# A nanobody at the surface of MJ1304

The starting design was a 118-residue nanobody for which no reliable placement could be predicted on its target, the putative toxin MJ1304 from Methanocaldococcus jannaschii. All structures and outcomes here were computed rather than measured, and real binding may differ.

Target sequence: MEDSGFNIKYAKLFIKRAEEDLEVAKVLLKTNHYPDSVYHSQQCVEKAVKAVLILNGIIFRRHVVSGVFRNVIYEMKIEDSWKEKLLNLIPKIESLEEHWVMPRYPEPYFGELWNPLEEYTKEDAEECLKDAENVLEVIKDFLKEKYGLKQI

Starting nanobody: EVQLVESGGGLVQPGGSLTLSCAASGFTFRMYPMAWYRQAPGKKRELVAAISSGGRTNYMDSVKGRFTISRDNAKNSVYLQMNSLRAEDTAVYYCARIIPRTLEPGSWGQGTLVTVSS

Structure prediction before any mutation:
């Protein structure tokens, strides 16, 4: 496919944006803005996954990416060891992708109002950040090894 | 894969107590609200108690003061302490993972039977 150089450049930009989301999430955690930190941890993971999708010819414009990512992993011609490493990220990706809305809005639930300012704790934000760092690290390593993306 | 395994059900006399447990695996447990539902024969499944990821609890009116939901994120477990049990509490009890975006149950366990009888 003649446009592989374009898709490499595009995927690199998504990784750069994911790195920025991770840095913003760290700052928000340090300044006690836990729901917003969780949101940016989710955004980091979403963009990191989308970089892989782009390199596999898929432009995916939705926030819930775990299903399509799983399908792409099964179809890729890569070692079983890499398939296992990527599939092991799926639970973290699934957990985080539910947080693209909830940290930003109060919602009714169980006859009461759910308030993100009360519900998201420092522990939640720390765990989300740790998971996002892990997902981004593994995906960057994968892209460097299998797609030659050296400057990421 | 998401797995929720309930235990602790059984036969108990009215006024007695039971502790239900739910062991969770296959997802990042601490990030999800969890709930206990129950279903009596011939009835619809109903919410009994819920606990947010941050520990905030909610109960149906008929169990307030008698039941306590709790969670242990280190053990990936959620519990239901049931005290002052009544015949009307007889049901199959289900652990549920709540989807934060919809606040609806998204995954269920197999259930554990609680029978309150003389």
């Amino acid at each position: 496919m003649e446009d592989s150089g374009f898709n490499i450049k595009y995927a690199k930009l998504f990784i750069k944006r994911a790195e920025e989301d991770l840095e913003v999430a760290k700052v928000l955690l340090k300044t006690n803005h836990y729901p917003d930190s969780v949101y940016h941890s989710q955004q980091c993971v979403e963009k990191a996954v989308k970089a892989v999708l782009i390199l596999n010819g898929i432009i995916f414009r939705r926030h819930v990416v775990s299903g399509v990512f799983r399908n792409v992993i099964y179809e890729m011609k890569i070692e079983d060891s890499w398939k296992e490493k990527l599939l092991n990220l799926i639970p973290k990706i699934e957990s985080l992708e539910e947080h693209w809305v909830m940290p930003r809005y109060p919602e009714p639930y169980f006859g009461e109002l759910w308030n993100p300012l009360e519900e998201y704790t420092k522990e939640d934000a720390e765990e989300c950040l740790k998971d996002a760092e892990n997902v981004l690290e593994v995906i960057k390593d994968f892209l460097k090894e299998k797609y030659g993306l050296k400057q990421i | 894969e998401v797995q929720l395994v309930e235990s602790g059900g059984g036969l108990v006399q009215p006024g007695g107590s039971l502790t239900l447990s739910c062991a969770a695996s296959g997802f990042t447990f601490r990030m999800y609200p969890m709930a206990w539902y129950r279903q009596a024969p011939g009835k619809k499944r109903e919410l009994v108690a819920a606990i947010s990821s941050g520990g905030r609890t909610n109960y149906m009116d008929s169990v307030k003061g008698r039941f306590t939901i709790s969670r242990d994120n280190a053990k990936n477990s959620v519990y239901l302490q049931m005290n002052s049990l009544r015949a009307e509490d007889t049901a199959v009890y289900y652990c549920a993972r709540i989807i934060p975006r919809t606040l609806e149950p998204g995954s269920w366990g197999q259930g554990t039977l609680v029978t309150v009888s003389s």

Residues are numbered sequentially along each chain, not by an antibody scheme. In each round, a script changed the best design so far, called the parent sequence, within its three binding loops, CDR1 to CDR3.

## CDR1 and the neighbouring loops

In round 1, the Thr28 to Arg variant was predicted to bind more avidly than the starting design, and it became the parent sequence. The nanobody now had a defined position. Its Arg28, in CDR1, hydrogen-bonded to target Ser95, lay against Ser95 and Cys128, and formed salt bridges with Glu127 and Asp131. A long, positively charged side chain plausibly suited this acidic helical surface.

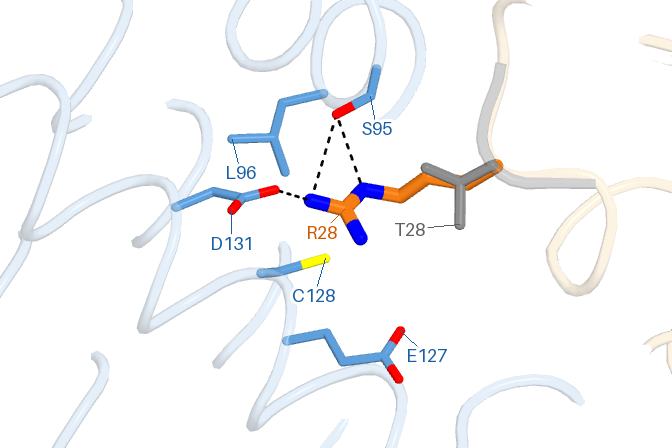
Binder Thr28 (gray, overlaid on the new pose) to Arg (orange), with target Ser95, Glu127, Cys128 and Asp131 in blue. Only one of the repeated predictions is pictured each time, with dashes for its possible hydrogen bonds; some don't hold up in repeat predictions, and the text doesn't count them.

In round 2, Arg28 to Thr, Asn58 to Ala and Ile98 to Arg together lowered predicted binding and were discarded. Binder Thr28 still bonded to target Ser95 but could form no salt bridges. Ala58 traded a hydrogen bond to the target's Phe110 backbone for nearby packing, while Arg98 lost isoleucine's contact with that residue. Any of these losses could have contributed.

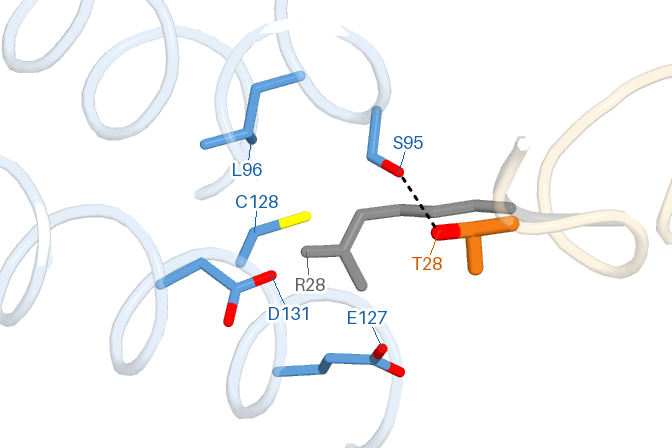
Binder Arg28 to Thr, beside target Ser95, Glu127 and Asp131.

Round 3 placed Pro33 to Leu, Arg56 to Lys and Arg97 to Asn in the parent sequence, and the set seemed unfavorable to modelled binding. Previously, binder Pro33 had rested on target Tyr109 and Trp114, Arg56 had paired with target Glu112 and Glu118, and Arg97 with target Glu98. The variant could not be placed reliably and was dropped, leaving the cause unresolved.

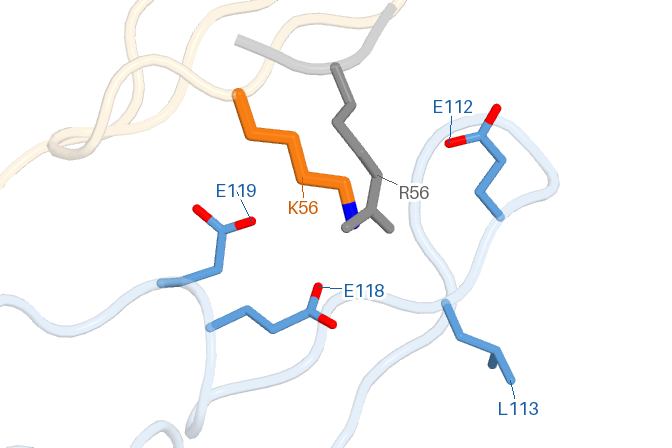
Binder Arg56 to Lys, near target Glu112, Leu113 and Glu118.

The round 4 variant, with Arg28 to Trp, Ser53 to Asn, Asn58 to Leu and Arg97 to Tyr, performed worse in prediction than the parent sequence, which stayed. No dependable arrangement emerged. The changes removed both arginines' charges and replaced residues that had hydrogen-bonded to target Glu119 and the Phe110 backbone, so lost polar pairing was a possible explanation.

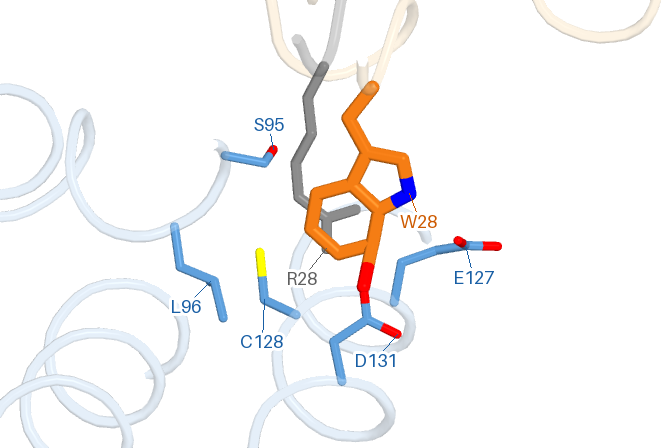
Binder Arg28 to Trp, with target Ser95, Cys128 and Asp131.

In round 5, Met31 to Leu, Pro33 to Ile, Gly54 to Arg and Thr102 to Asn gave a variant expected to bind slightly more avidly, and all were kept. Binder Leu31 retained methionine's packing against target His99, Tyr120 and Asp124, though not Val38 or Cys128. Ile33 covered the same aromatic residues as proline. Arg54 lay along target Glu118 and Glu119, replacing glycine's backbone hydrogen bond, and Asn102 had no lasting partner. These contacts did not clearly explain the small gain.

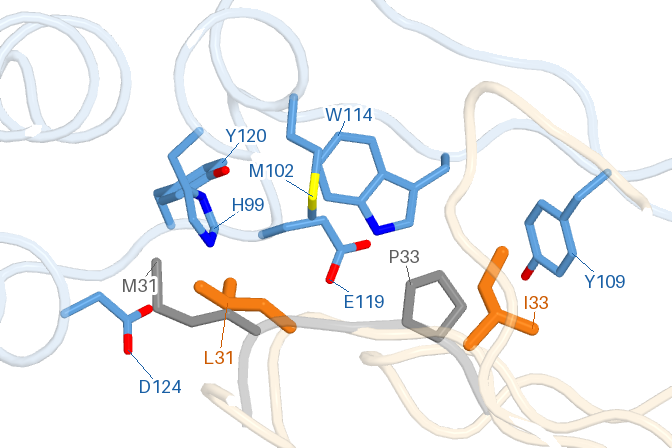
Binder Met31 to Leu and Pro33 to Ile, among target His99, Tyr109, Trp114 and Tyr120.

In round 6, Arg56 to Asn kept predicted binding about steady and was not adopted. This CDR2 residue gave up its salt bridge to target Glu112, but its backbone bonded to target Tyr109, and binder Ile98 gained contact with target Phe110. The bridge was apparently replaceable, as often happens when water competes for charged groups.

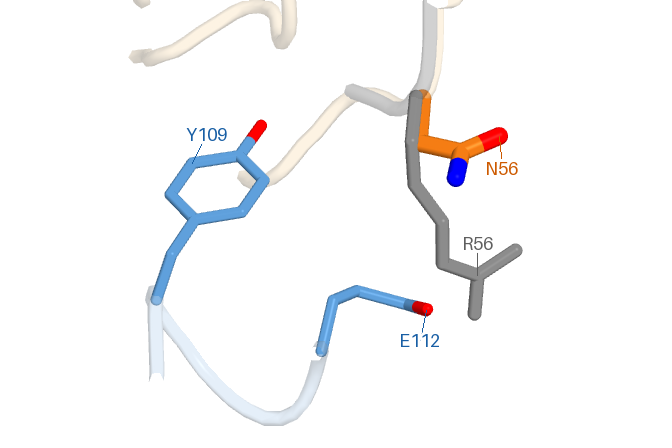
Binder Arg56 to Asn, beside target Tyr109 and Glu112.

## The helical face around His99

Round 7 combined Arg28 to Met, Arg97 to His and Pro100 to Lys, which appeared unfavorable to computed binding and were set aside. The nanobody shifted. Its Met28 found packing but no charge pair with target Asp131, His97 only grazed target Glu98, and Lys100 lost proline's seat on target Met102, Glu107 and Trp114. With CDR1 and CDR3 both disturbed, no single change could be blamed.

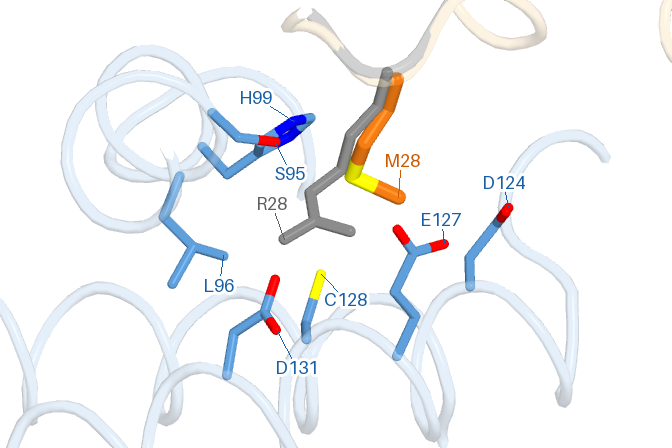
Binder Arg28 to Met, with target His99, Asp124, Cys128 and Asp131.

In round 8, the Leu31 to His variant was modelled to perform worse than the parent sequence, so leucine remained. It had nestled against target His99, Tyr120 and Asp124, and this change alone left the nanobody's position uncertain. Because methionine had also been accommodated there, the site probably preferred a flexible nonpolar chain to a polar ring.

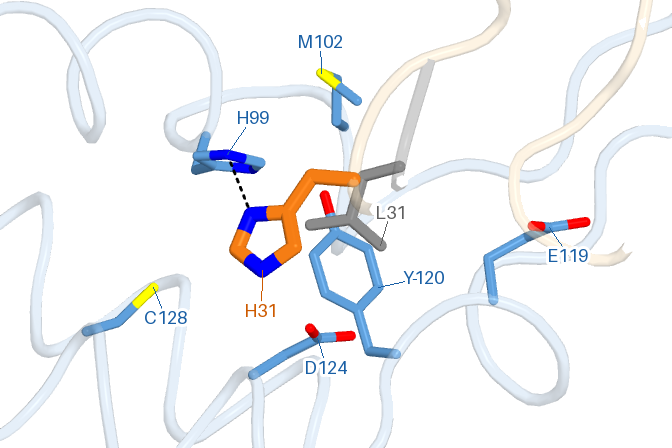
Binder Leu31 to His, among target His99, Tyr120 and Asp124.

The round 9 variant, with Arg28 to Thr, Leu31 to Met, Arg56 to Lys and Asn58 to Ala, was predicted to bind less avidly and was rejected. Binder Lys56 preserved the bridge to target Glu112, and Met31 still packed against target His99. However, Thr28 merely brushed target Ser95, and binder Tyr32 lost its hydrogen bonds to target Glu98 and His99. A loosened CDR1 may have been responsible.

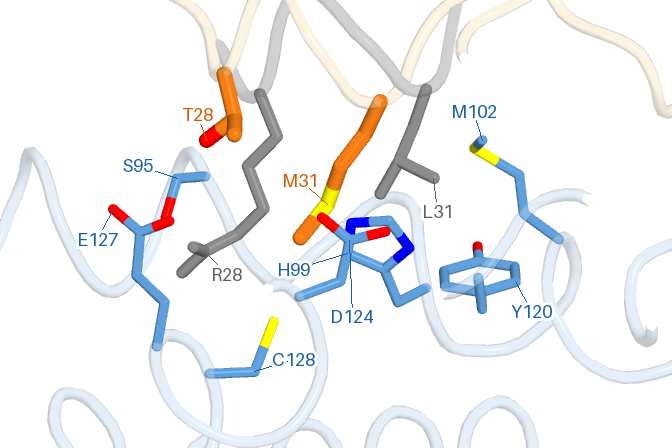
Binder Leu31 to Met and Arg28 to Thr, near target Ser95, His99 and Asp124.

In round 10, Arg28 to Thr, Ile33 to Pro, Ser53 to Thr and Asn58 to Ala held predicted binding roughly level, and the parent sequence stood. The bridge to target Asp131 and binder Tyr32's hydrogen bonds disappeared again. This time, though, Thr28 bonded to target Ser95, Thr53 added packing on target Trp114 and further bonding to Glu119, and binder Arg30 paired with target Glu123. These contacts may have offset the losses.

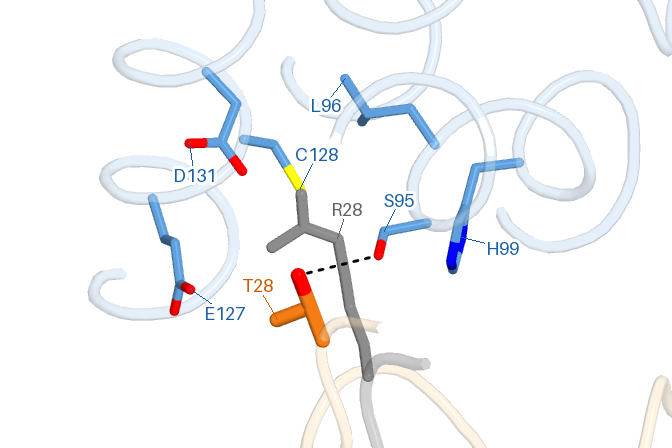
Binder Arg28 to Thr, alongside target Ser95, His99 and Asp131.

## The strands around Tyr109

Round 11 introduced Ser52 to Asn, Asn58 to Val and Leu103 to Gly, which seemed favorable to modelled binding and entered the parent sequence. In CDR2, Asn52 hydrogen-bonded to target Tyr109, where serine had only packed, and Val58 settled against target Glu112, which asparagine had scarcely reached. In CDR3, Gly103 gave up leucine's packing on that same tyrosine. A closer CDR2 fit was a reasonable explanation, although no change was tested alone.

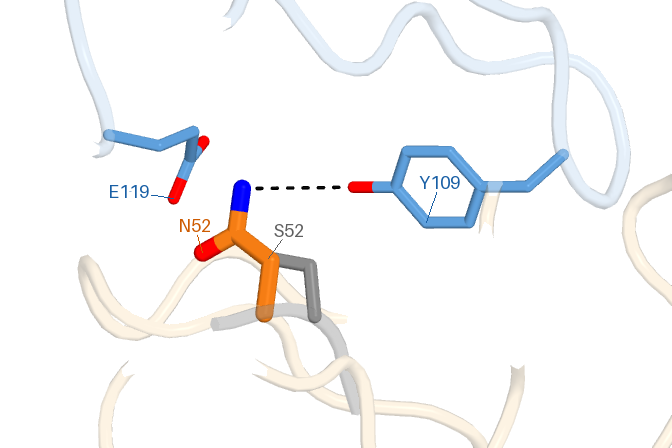
Binder Ser52 to Asn, beside target Tyr109 and Glu119.

## The acidic helices and the patch around Met102

In round 12, the Arg28 to Ile variant performed worse in prediction than the parent sequence, so arginine stayed. Isoleucine still touched target Ser95 but lost the hydrogen bonds to it, the packing on Leu96 and Cys128, and the bridge to Asp131. A new bridge from binder Arg30 to target Glu127 evidently did not compensate. This isolated change suggested that arginine's reach and charged tip were useful.

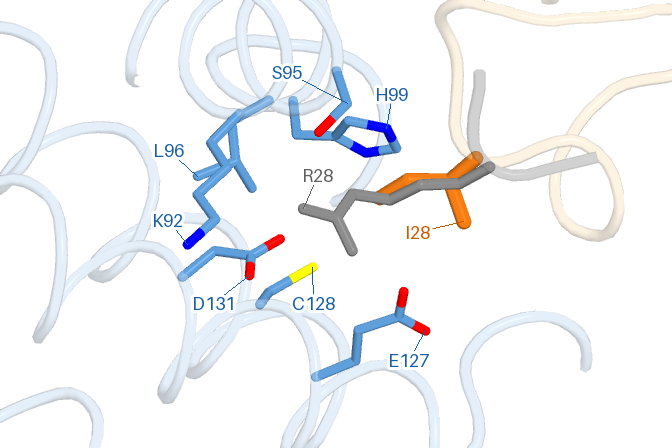
Binder Arg28 to Ile, with target Ser95, Leu96, Cys128 and Asp131.

In round 13, Arg30 to Asn, Tyr32 to Asn, Pro100 to Tyr and Arg101 to Asn produced a variant expected to bind far less avidly, and none was retained. Binder Asn30 reduced a salt bridge with target Asp124 to a hydrogen bond. Asn32 still reached target Glu98 but not His99 or Met102, and binder Arg28 let go of target Ser95. Tyr100 and Asn101 made new contacts, apparently too little to repay the losses in CDR1.

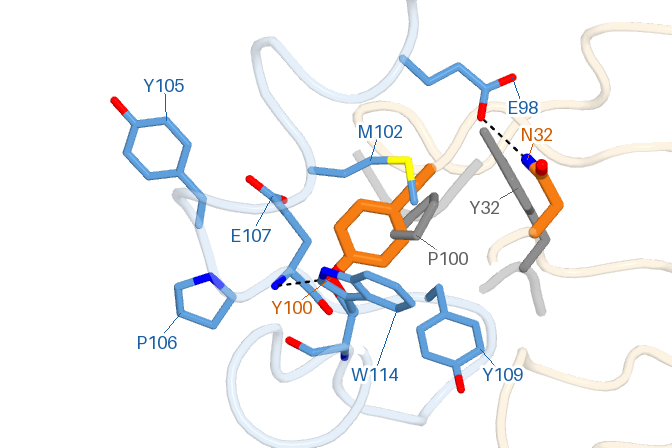
Binder Pro100 to Tyr and Tyr32 to Asn, among target Glu98, Met102, Glu107 and Trp114.

In round 14, Arg28 to Tyr, Arg30 to Thr, Arg54 to Asn and Pro100 to Tyr lowered computed binding and were discarded. Binder Tyr28 and Thr30 offered hydrogen bonds to target Asp131 and Asp124, respectively, in place of salt bridges. Asn54 kept the bond to the target's Glu118 backbone, and Tyr100 packed broadly. Contact remained extensive, so the loss of positive charge against an acidic surface was a plausible cause.

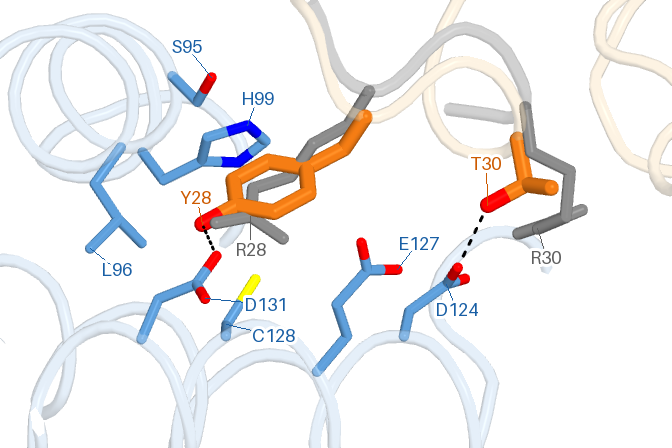
Binder Arg28 to Tyr and Arg30 to Thr, near target Ser95, Asp124 and Asp131.

## CDR3 at Glu98 and Phe110

Round 15 placed Ile98 to Leu, Ile99 to Leu and Gly106 to Ser in the parent sequence, where they seemed slightly favorable to predicted binding and were kept. Binder Leu98 maintained contact with target Phe110, while Leu99 lay against target Glu98, which isoleucine had only skimmed. Ser106 had no consistent partner, but binder Asn102 and target Pro108 gained a hydrogen bond between their backbones. Leucine's different branching may have eased the loop's fit.

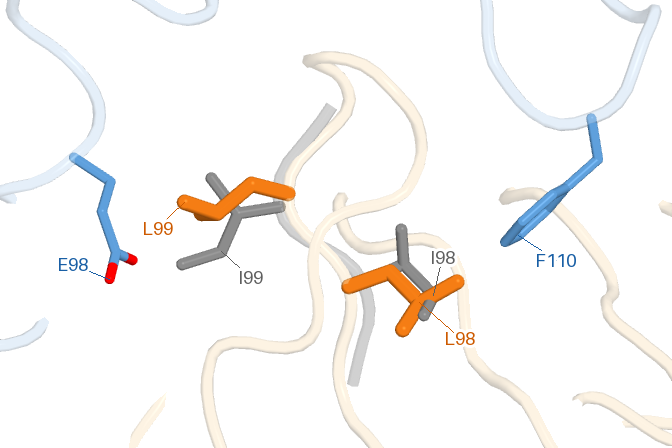
Binder Ile98 to Leu and Ile99 to Leu, beside target Glu98 and Phe110.

## The surface around Asp124

The round 16 variant, with Arg28 to Glu, Arg30 to Ser and Arg97 to His, was modelled to perform far worse than the parent sequence and was dropped. These arginines had paired with target Asp131, Asp124 and Glu98, respectively, and the variant had no trustworthy placement. Besides removing those attractions, the changes put a negative charge where the target's acids would probably repel it.

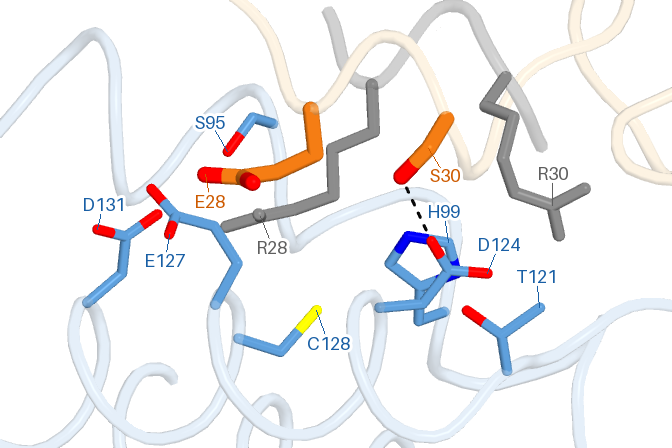
Binder Arg28 to Glu and Arg30 to Ser, with target Asp124, Glu127 and Asp131.

In round 17, Arg30 to Ala, Ser53 to Tyr and Leu98 to Phe gave a variant predicted to bind far less avidly, leaving the parent sequence unchanged. Its position was again unresolved, so explanations were tentative. Alanine could not bridge to target Asp124, and the new rings may have been too bulky where binder Ser53 had bonded to target Glu119 and Leu98 had met target Phe110.

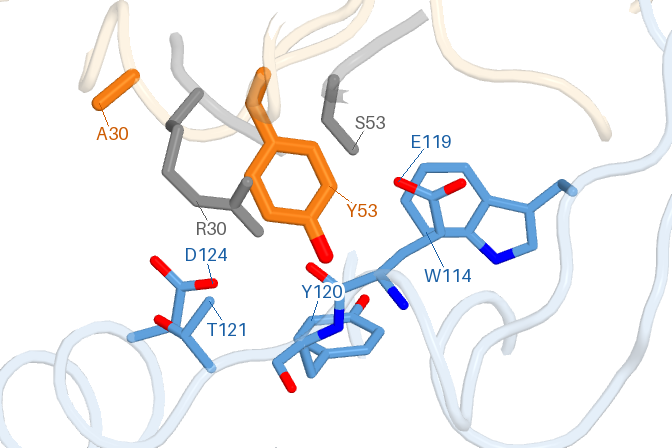
Binder Ser53 to Tyr and Arg30 to Ala, near target Trp114, Glu119 and Asp124.

## The whole interface

The best design came from round 15 and carried the changes of rounds 1, 5, 11 and 15. Its predicted binding was far better than that of the starting design, although the modelled interface was only moderately certain.

Final nanobody: EVQLVESGGGLVQPGGSLTLSCAASGFRFRLYIMAWYRQAPGKKRELVAAINSRGRTVYMDSVKGRFTISRDNAKNSVYLQMNSLRAEDTAVYYCARLLPRNGEPSSWGQGTLVTVSS

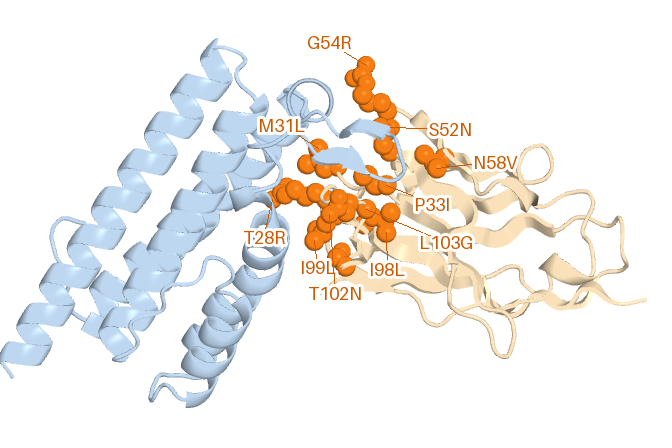
The final complex, with the target pale blue, the binder pale orange and side chains that differ from the start as orange spheres.

The predictions favored a binder that met this target's acids with positive charge: Arg28 at target Asp131, Arg30 at Asp124 and Arg97 at Glu98. Of these, only Arg28 was tested alone, and threonine could replace it in one combination. Binder Arg56 was dispensable when tested, so not every salt bridge counted equally.

The preferred designs also supplied moderately sized nonpolar side chains: Leu31 against target His99 and Tyr120, Ile or Pro at 33 against target Tyr109 and Trp114, Val58 and Leu98 against target Phe110, and Pro100 against target Met102 and Trp114. Hydrogen bonds ran from binder Tyr32 to target Glu98 and His99, from Asn52 to target Tyr109, and from a small hydroxyl residue at 53 to target Glu119.

Single changes argued against histidine at binder position 31 and isoleucine at 28. Grouped changes warned, less specifically, against an acid at 28, a shortened side chain at 32, a bulky ring at 53, replacing Pro100, and removing several acid-facing arginines at once.